Biochemist: What are the two sequences?

Structural biologist: The target is an ArsR family transcriptional regulator from Candidatus Accumulibacter, possibly just one domain: MDSATAHTFADRVREESRLEILRCLADAPEYTANDGLLHGHLLTCGLTVSHAALRTQLAWLNELGLAVVQRAGGELGITLATITDAGLDVAAGRSRVPGIARPRPGA

The starting binder is an antibody Fv, with heavy (HC) and light (LC) chains numbered sequentially: VH: EVQLVESGGGLVQPGGSLRLSCAASGFTISSARIHWVRQAPGKGLEWVGWIKSDKGSTNYADSVKGRFTISADTSKNTAYLQMNSLRAEDTAVYYCARLSVKKDKETGKPKQTHYWGQGTLVTVSS VL: DIQMTQSPSSLSASVGDRVTITCRASQDIYFLLAWYQQKPGKAPKLLIYSAAFLQSGVPSRFSGSGSGTDFTLTISSLQPEDFATYYCQQTFDETWTFGQGTKVEIK

Modelled complex:
Amino acid sequence: MDSATAHTFADRVREESRLEILRCLADAPEYTANDGLLHGHLLTCGLTVSHAALRTQLAWLNELGLAVVQRAGGELGITLATITDAGLDVAAGRSRVPGIARPRPGA
Amino acid sequence: EVQLVESGGGLVQPGGSLRLSCAASGFTISSARIHWVRQAPGKGLEWVGWIKSDKGSTNYADSVKGRFTISADTSKNTAYLQMNSLRAEDTAVYYCARLSVKKDKETGKPKQTHYWGQGTLVTVSS
Amino acid sequence: DIQMTQSPSSLSASVGDRVTITCRASQDIYFLLAWYQQKPGKAPKLLIYSAAFLQSGVPSRFSGSGSGTDFTLTISSLQPEDFATYYCQQTFDETWTFGQGTKVEIK
């Protein structure tokens, strides 16, 4: 019988940040936003994360194929994230992924 | 695979009404924005509006605001364009379209595709 | 609404020519611009997304550049199958505003 693993506050912040990143991208024009815009959005949601933590969550989402991260060409020098069709299902709660918070009904 | 099919076009008199359908397959309509775009004969593309069917929100071009309504029936996986108070300038081929994004398996980069239906012709004339 | 202005409205060129089409936005749209090709009686076909990224299956003679308000589609060596009308499209806001189109005719 396995003991339940305690959820830390940091774990919950990470899980909520991942969900809110996907939700922000789902509402964005062409499903795409840069990392600065995402960081600002998380702050307005009360999710205080560093730019490094944001980059780590984006890389994690990219690994799973829920978002795709790319660097725009040298002129812009920005990091872009684009939600995938699979990410849209997670953001809406039609799919579940361990490590991502579940959307609340009506939220 | 993602497919969109428009139907319901035809001939209608000025002041009349018509409802177009955009039947979707290969994806759940509630997970995507569906756009309507029209093209008058010999003219360019004109955006009409979109729906986010999971939230029920819509947006419209000024040229059709108040006359056109976009809706969705998630049980039929279909979006609709209700056109009222039709005018001659509404004569066009009407397309529905969506953006699909997948991670390219070979390169790891985003593969973005705008899927378009074949279009359905609406003619508004006396 | 954001206005998109294409130039020229039409052009004629010979096979092998380098063709350049420009698109100007009425406000900063960053890199959120797409280019489409449309042949008579067909739905538009995506060529370039996010200003510069080539859609899968599109020949490498097509390229896009620009950011902010000024964007360019280039065909490096025009081929007979490139006879078509080309549209730019902004996707910066949640509308899909198109340029008026550029008709390319082969001499």

Biochemist: Where does it sit?

Structural biologist: Across the target's helical Asp27 and Asp85, a loop bearing Glu30 and Tyr31, and strands carrying Val68, Gln70 and Thr82. All structures and binding effects here are computed estimates, awaiting experimental confirmation.

Biochemist: How does HC lysine 109 to leucine affect the favourability of binding?

Structural biologist: It goes up in the prediction, making this design the incumbent. The CDR-H3 lysine only grazes target Val68, whereas leucine rests against target Gln70. That added packing may outweigh a lost hydrogen bond between HC His114 and target Glu30.

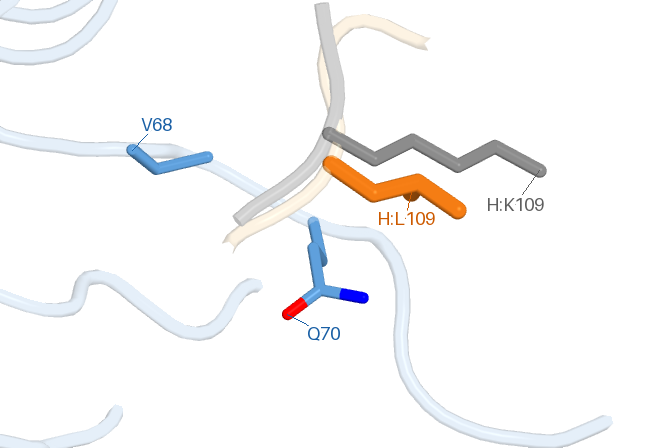
HC lysine 109 to leucine near target Val68 and Gln70, with the old side chain gray, the new orange and target residues blue. These views use one predicted model apiece and draw its polar contacts as dashes; a bond that most other predictions lack is treated as absent in the text.

Biochemist: Should I expect HC proline 110 to histidine, with LC aspartate 93 to threonine, to change binding?

Structural biologist: Yes, for the worse, as modelled. The CDR-H3 proline lies against target Val68 and Gln70; histidine keeps only Val68, and the pose shifts. Either residue at LC 93 just skims target Pro29. Losing proline's rigidity could matter, but the two replacements aren't separated.

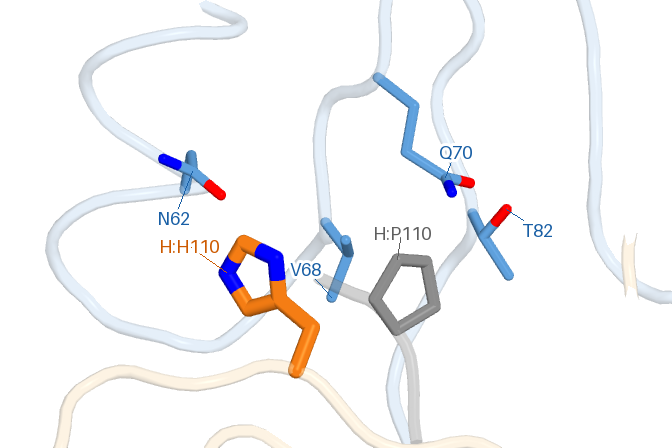
HC proline 110 to histidine, with target Asn62, Val68, Gln70 and Thr82.

Biochemist: Should LC phenylalanine 92 to methionine go into affinity maturation?

Structural biologist: It's optional; predicted binding seems unaffected, so the incumbent stays. Both side chains at this CDR-L3 position merely brush target Pro29, leaving little to gain or lose.

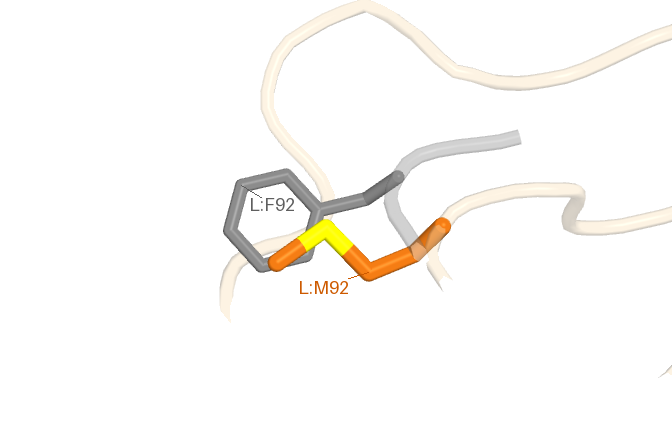
LC phenylalanine 92 to methionine, with no target residue close enough to draw.

Biochemist: How would you classify HC arginine 33 to isoleucine?

Structural biologist: As strongly affinity-reducing, by prediction. This CDR-H1 arginine hydrogen-bonds to the backbone of target Ala26 and Asp27, and its own backbone bonds to target Tyr31. With isoleucine, the antibody finds no reliable placement. I infer that a nonpolar side chain cannot replace that polar anchoring.

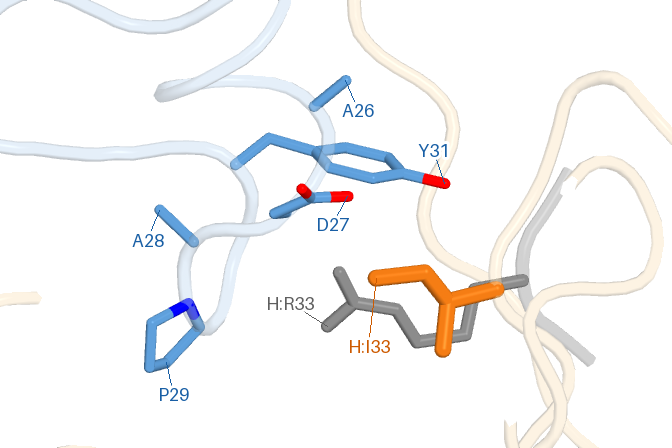
HC arginine 33 to isoleucine, with target Ala26 through Pro29 and Tyr31.

Biochemist: Will HC lysine 52 to phenylalanine, with HC serine 100 to tyrosine, bind worse?

Structural biologist: No, about equally in the model, and neither is kept. In CDR-H2, position 52 trades a salt bridge with target Asp27 for packing on target Ala26. In CDR-H3, position 100 trades a hydrogen bond to target Asp85 for packing against it. The new surface contact may offset the polar losses.

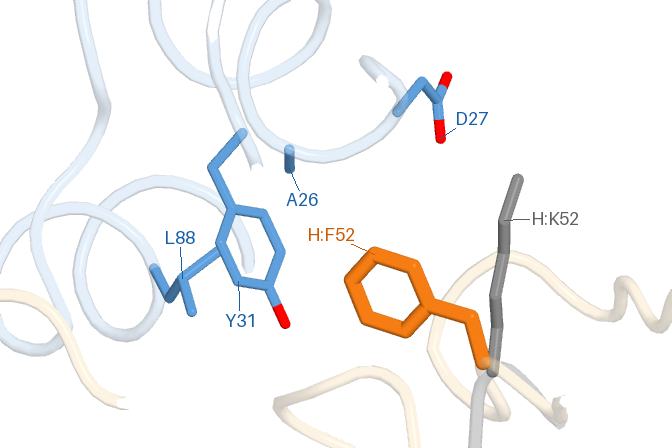
HC lysine 52 to phenylalanine, with target Ala26, Asp27, Tyr31 and Leu88.

Biochemist: What does HC lysine 52 to arginine do to the favourability of binding?

Structural biologist: It is essentially unaffected in the prediction, so lysine stays. Arginine preserves the positive charge and the bridge to target Asp27 while also leaning on target Ala26. HC Ser30 and Ser31 gain hydrogen bonds to target Arg94, yet these extras bring no clear advantage.

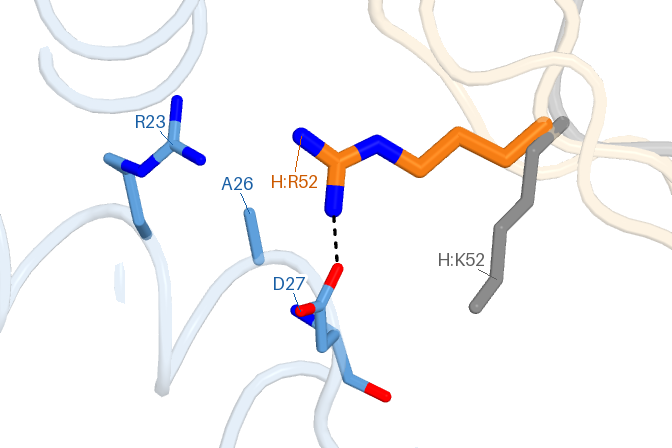
HC lysine 52 to arginine, with target Arg23, Ala26 and Asp27.

Biochemist: Would HC arginine 33 to valine, with HC proline 110 to isoleucine, leave binding intact?

Structural biologist: No, it is predicted to become far worse. No dependable complex emerges to compare with arginine's hydrogen bonds and proline's packing. Valine resembles the isoleucine tried at 33, which makes it a suspect, though the replacement at 110 may contribute.

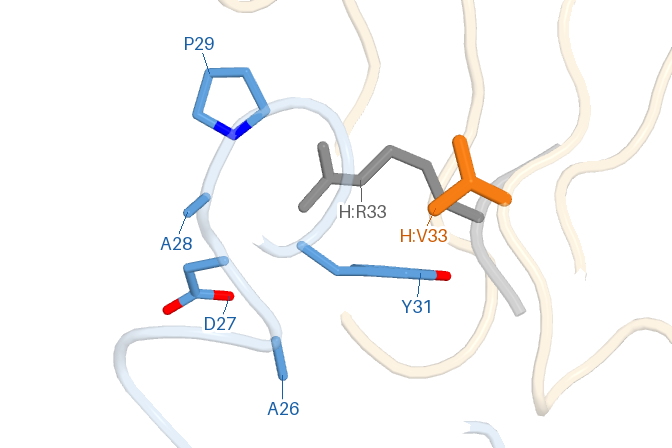
HC arginine 33 to valine, with target Ala26 through Pro29 and Tyr31.

Biochemist: Does HC glutamine 112 to lysine belong in affinity maturation?

Structural biologist: Yes; it seems to boost computed binding and joins Leu109 in the incumbent. The CDR-H3 glutamine hardly reaches target Thr82, while lysine hydrogen-bonds to target Thr32. Its longer reach probably helps, and its charge may suit nearby target Glu30.

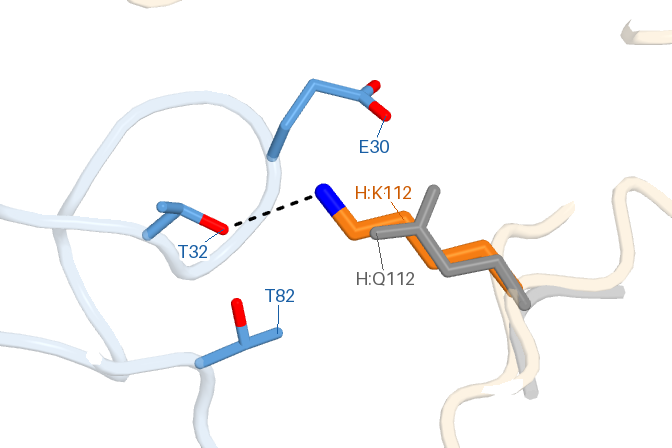
HC glutamine 112 to lysine, with target Glu30, Thr32 and Thr82.

Biochemist: Is HC lysine 103 to isoleucine enhancing, reducing or neutral?

Structural biologist: Neutral for predicted affinity, and it isn't carried forward. The CDR-H3 lysine hydrogen-bonds to the backbone of target Asn62 and lies against target Val68. Isoleucine loses the bond but covers target Gly65 as well as Val68, apparently an even trade, though contacts also change elsewhere.

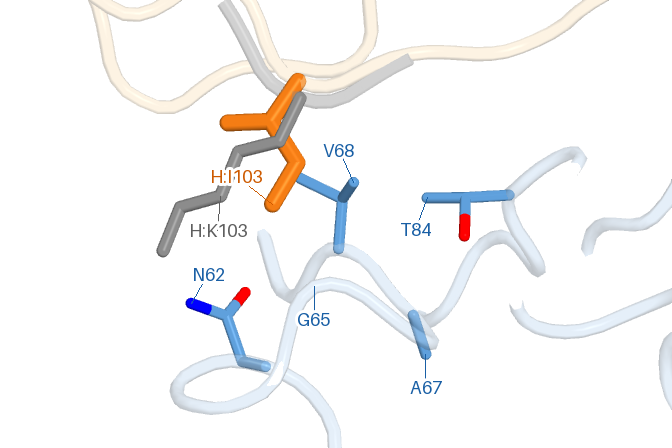
HC lysine 103 to isoleucine, with target Asn62, Gly65, Ala67, Val68 and Thr84.

Biochemist: Will HC alanine 32 to arginine, with HC arginine 33 to aspartate, bind worse?

Structural biologist: No, better, according to the prediction, and both enter the incumbent. Alanine scarcely meets target Tyr31. The new Arg32 forms a salt bridge with target Asp89, bonds to the backbone of target Asp85, and packs against Asp85 and Leu88, despite the like charge of target Arg94 nearby. Position 33 gives up its bond to the target's Ala26 backbone, and the aspartate hydrogen-bonds to and rests on Tyr31. Elsewhere, HC Ser31 engages target Arg94, HC Lys102 pairs with target Asp85, and HC Lys52 loses its bridge. So arginine at 33 is replaceable in this setting, perhaps because polar anchoring survives, but neither replacement can take sole credit.

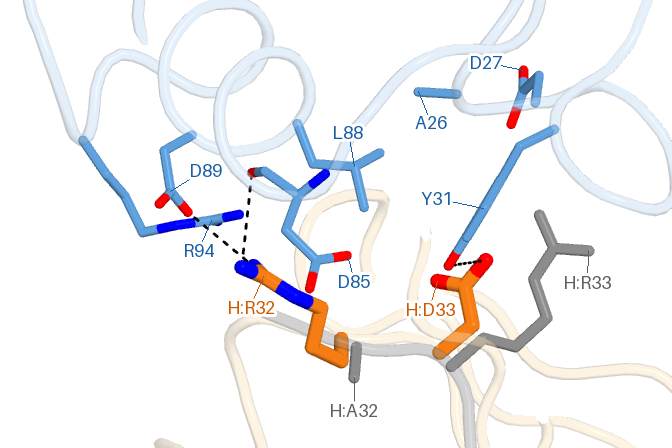
HC alanine 32 to arginine and arginine 33 to aspartate, with target Ala26, Asp27, Tyr31, Asp85, Leu88, Asp89 and Arg94.

Biochemist: How does LC leucine 32 to phenylalanine affect the favourability of binding?

Structural biologist: It stays about level in the model, so leucine remains. That CDR-L1 leucine has no consistent target contact, whereas the larger ring reaches target Pro29. HC Lys112 also gains a bridge to target Glu30, but LC Phe31 leaves target Ile78, possibly cancelling the gains.

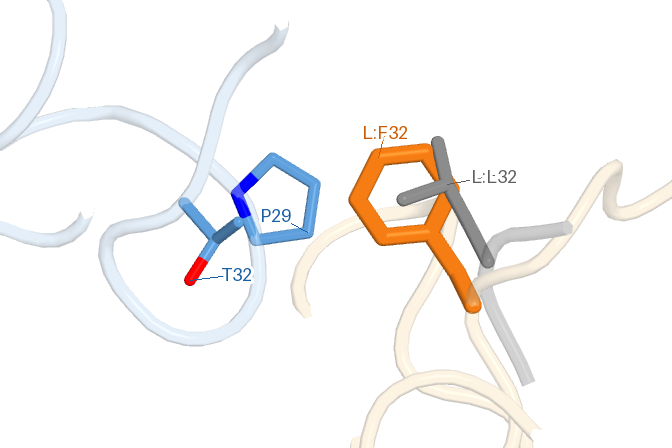
LC leucine 32 to phenylalanine, with target Pro29 and Thr32.

Biochemist: Should I expect HC lysine 102 to glutamate to leave binding intact?

Structural biologist: Expect a change for the worse. The CDR-H3 lysine pairs with target Asp85; glutamate only skirts target Val68 and Thr84. The hydrogen bonds from HC Asp33 and Lys112 vanish too. Reversing the charge beside an aspartate plausibly turns attraction into repulsion.

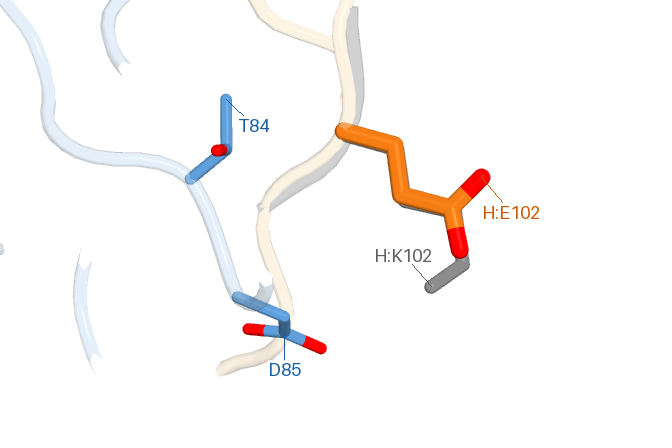
HC lysine 102 to glutamate, with target Thr84 and Asp85.

Biochemist: Should HC leucine 99 to lysine, with HC lysine 103 to valine, go into maturation?

Structural biologist: No; the pair seems to undermine predicted binding severely. Like the CDR-H3 leucine, Lys99 packs against target Glu30 and Tyr31, and it even adds a salt bridge to Glu30. Val103 keeps target Val68 but loses the Asn62 bond, and HC Lys102 loses its bridge. Since isoleucine is tolerated at 103, I suspect the cost of burying a charge at 99, but that replacement isn't isolated.

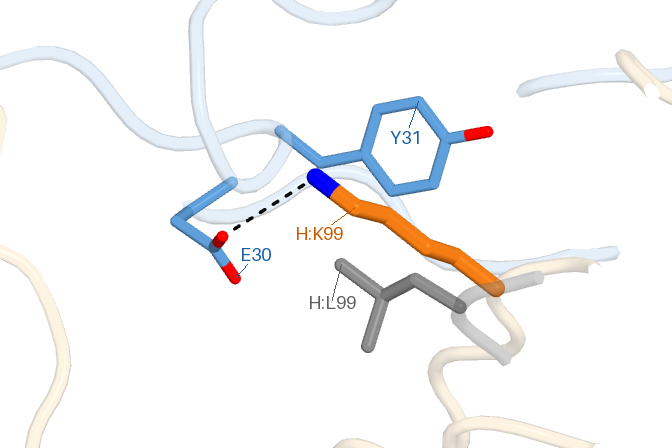
HC leucine 99 to lysine, with target Glu30 and Tyr31.

Biochemist: How would you classify LC phenylalanine 53 to leucine?

Structural biologist: Affinity-reducing, as computed. The CDR-L2 ring spans target Gln70, Arg71 and Ala72, whereas leucine touches only Ala72. HC Asp33 and Lys112 also lose their hydrogen bonds. A broad, flat side chain seems to suit this strand.

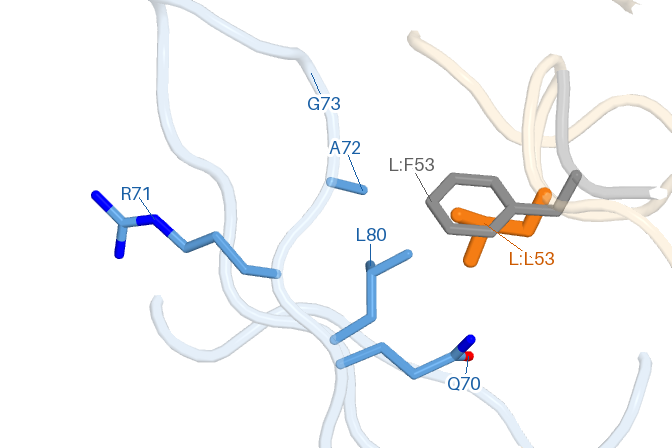
LC phenylalanine 53 to leucine, with target Gln70 through Gly73 and Leu80.

Biochemist: Will HC lysine 52 to glutamate bind worse?

Structural biologist: Yes, far worse in the prediction. In the incumbent, this lysine makes only glancing contact with target Ala26 and Asp27. Glutamate makes no lasting contact, and HC Ser31 lets go of target Arg94. Direct contacts hardly explain so large a drop. With phenylalanine and arginine tolerated earlier, I infer that negative charge near target Asp27 is the problem.

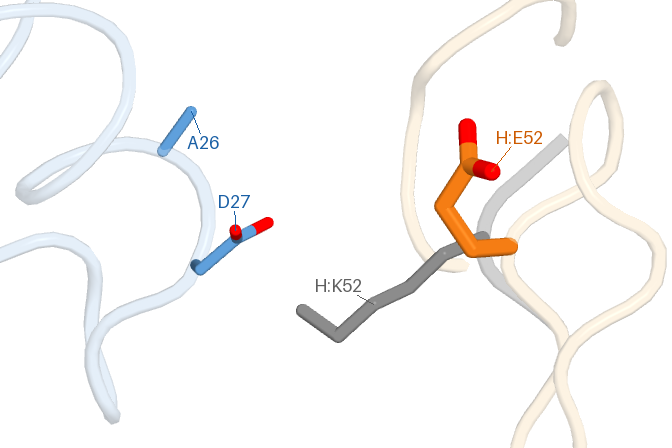
HC lysine 52 to glutamate, with target Ala26 and Asp27.

Biochemist: Which design comes out best overall?

Structural biologist: The one combining HC alanine 32 to arginine, arginine 33 to aspartate, lysine 109 to leucine and glutamine 112 to lysine. It is predicted to bind far better than the start, with a confidently modelled interface: VH: EVQLVESGGGLVQPGGSLRLSCAASGFTISSRDIHWVRQAPGKGLEWVGWIKSDKGSTNYADSVKGRFTISADTSKNTAYLQMNSLRAEDTAVYYCARLSVKKDKETGLPKKTHYWGQGTLVTVSS VL: DIQMTQSPSSLSASVGDRVTITCRASQDIYFLLAWYQQKPGKAPKLLIYSAAFLQSGVPSRFSGSGSGTDFTLTISSLQPEDFATYYCQQTFDETWTFGQGTKVEIK

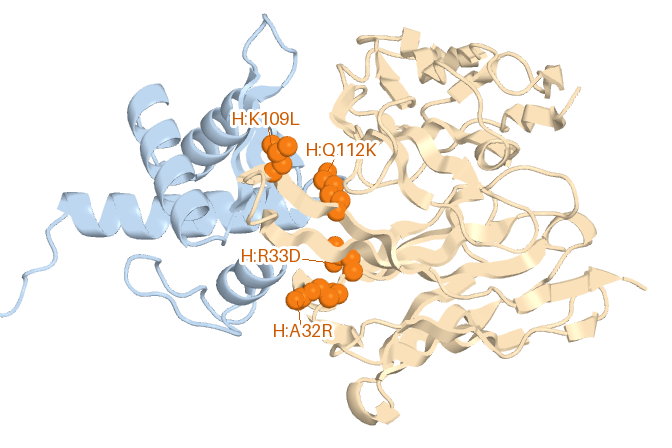
The whole final complex, target pale blue and binder pale orange, with side chains that differ from the start as orange spheres.

Biochemist: What does this target want from a binder?

Structural biologist: The predictions favor positive and hydrogen-bonding groups facing its acidic residues. HC Arg98, Ser100, Lys102 and the Val101 backbone converge on target Asp85, while HC Arg32 meets Asp89, Lys55 meets Asp27 and His114 meets Glu30. Polar partners also suit its other groups: HC Asp33, introduced alongside Arg32, for target Tyr31, HC Lys112 for Thr32, and HC Ser31 and Asp54 for Arg94.

They also favor nonpolar cover: HC Leu99 over target Glu30 and Tyr31, and HC Val101, HC Pro110 and an aromatic LC 53 along the strands. Leucine is preferred to lysine at HC 109, although its contact isn't evident in the final model.

They disfavor acids at HC 52 or 102, branched nonpolar residues at HC 33, leucine at LC 53 and, less certainly, lysine at HC 99 or replacing HC Pro110. An extra contact alone need not improve predicted binding.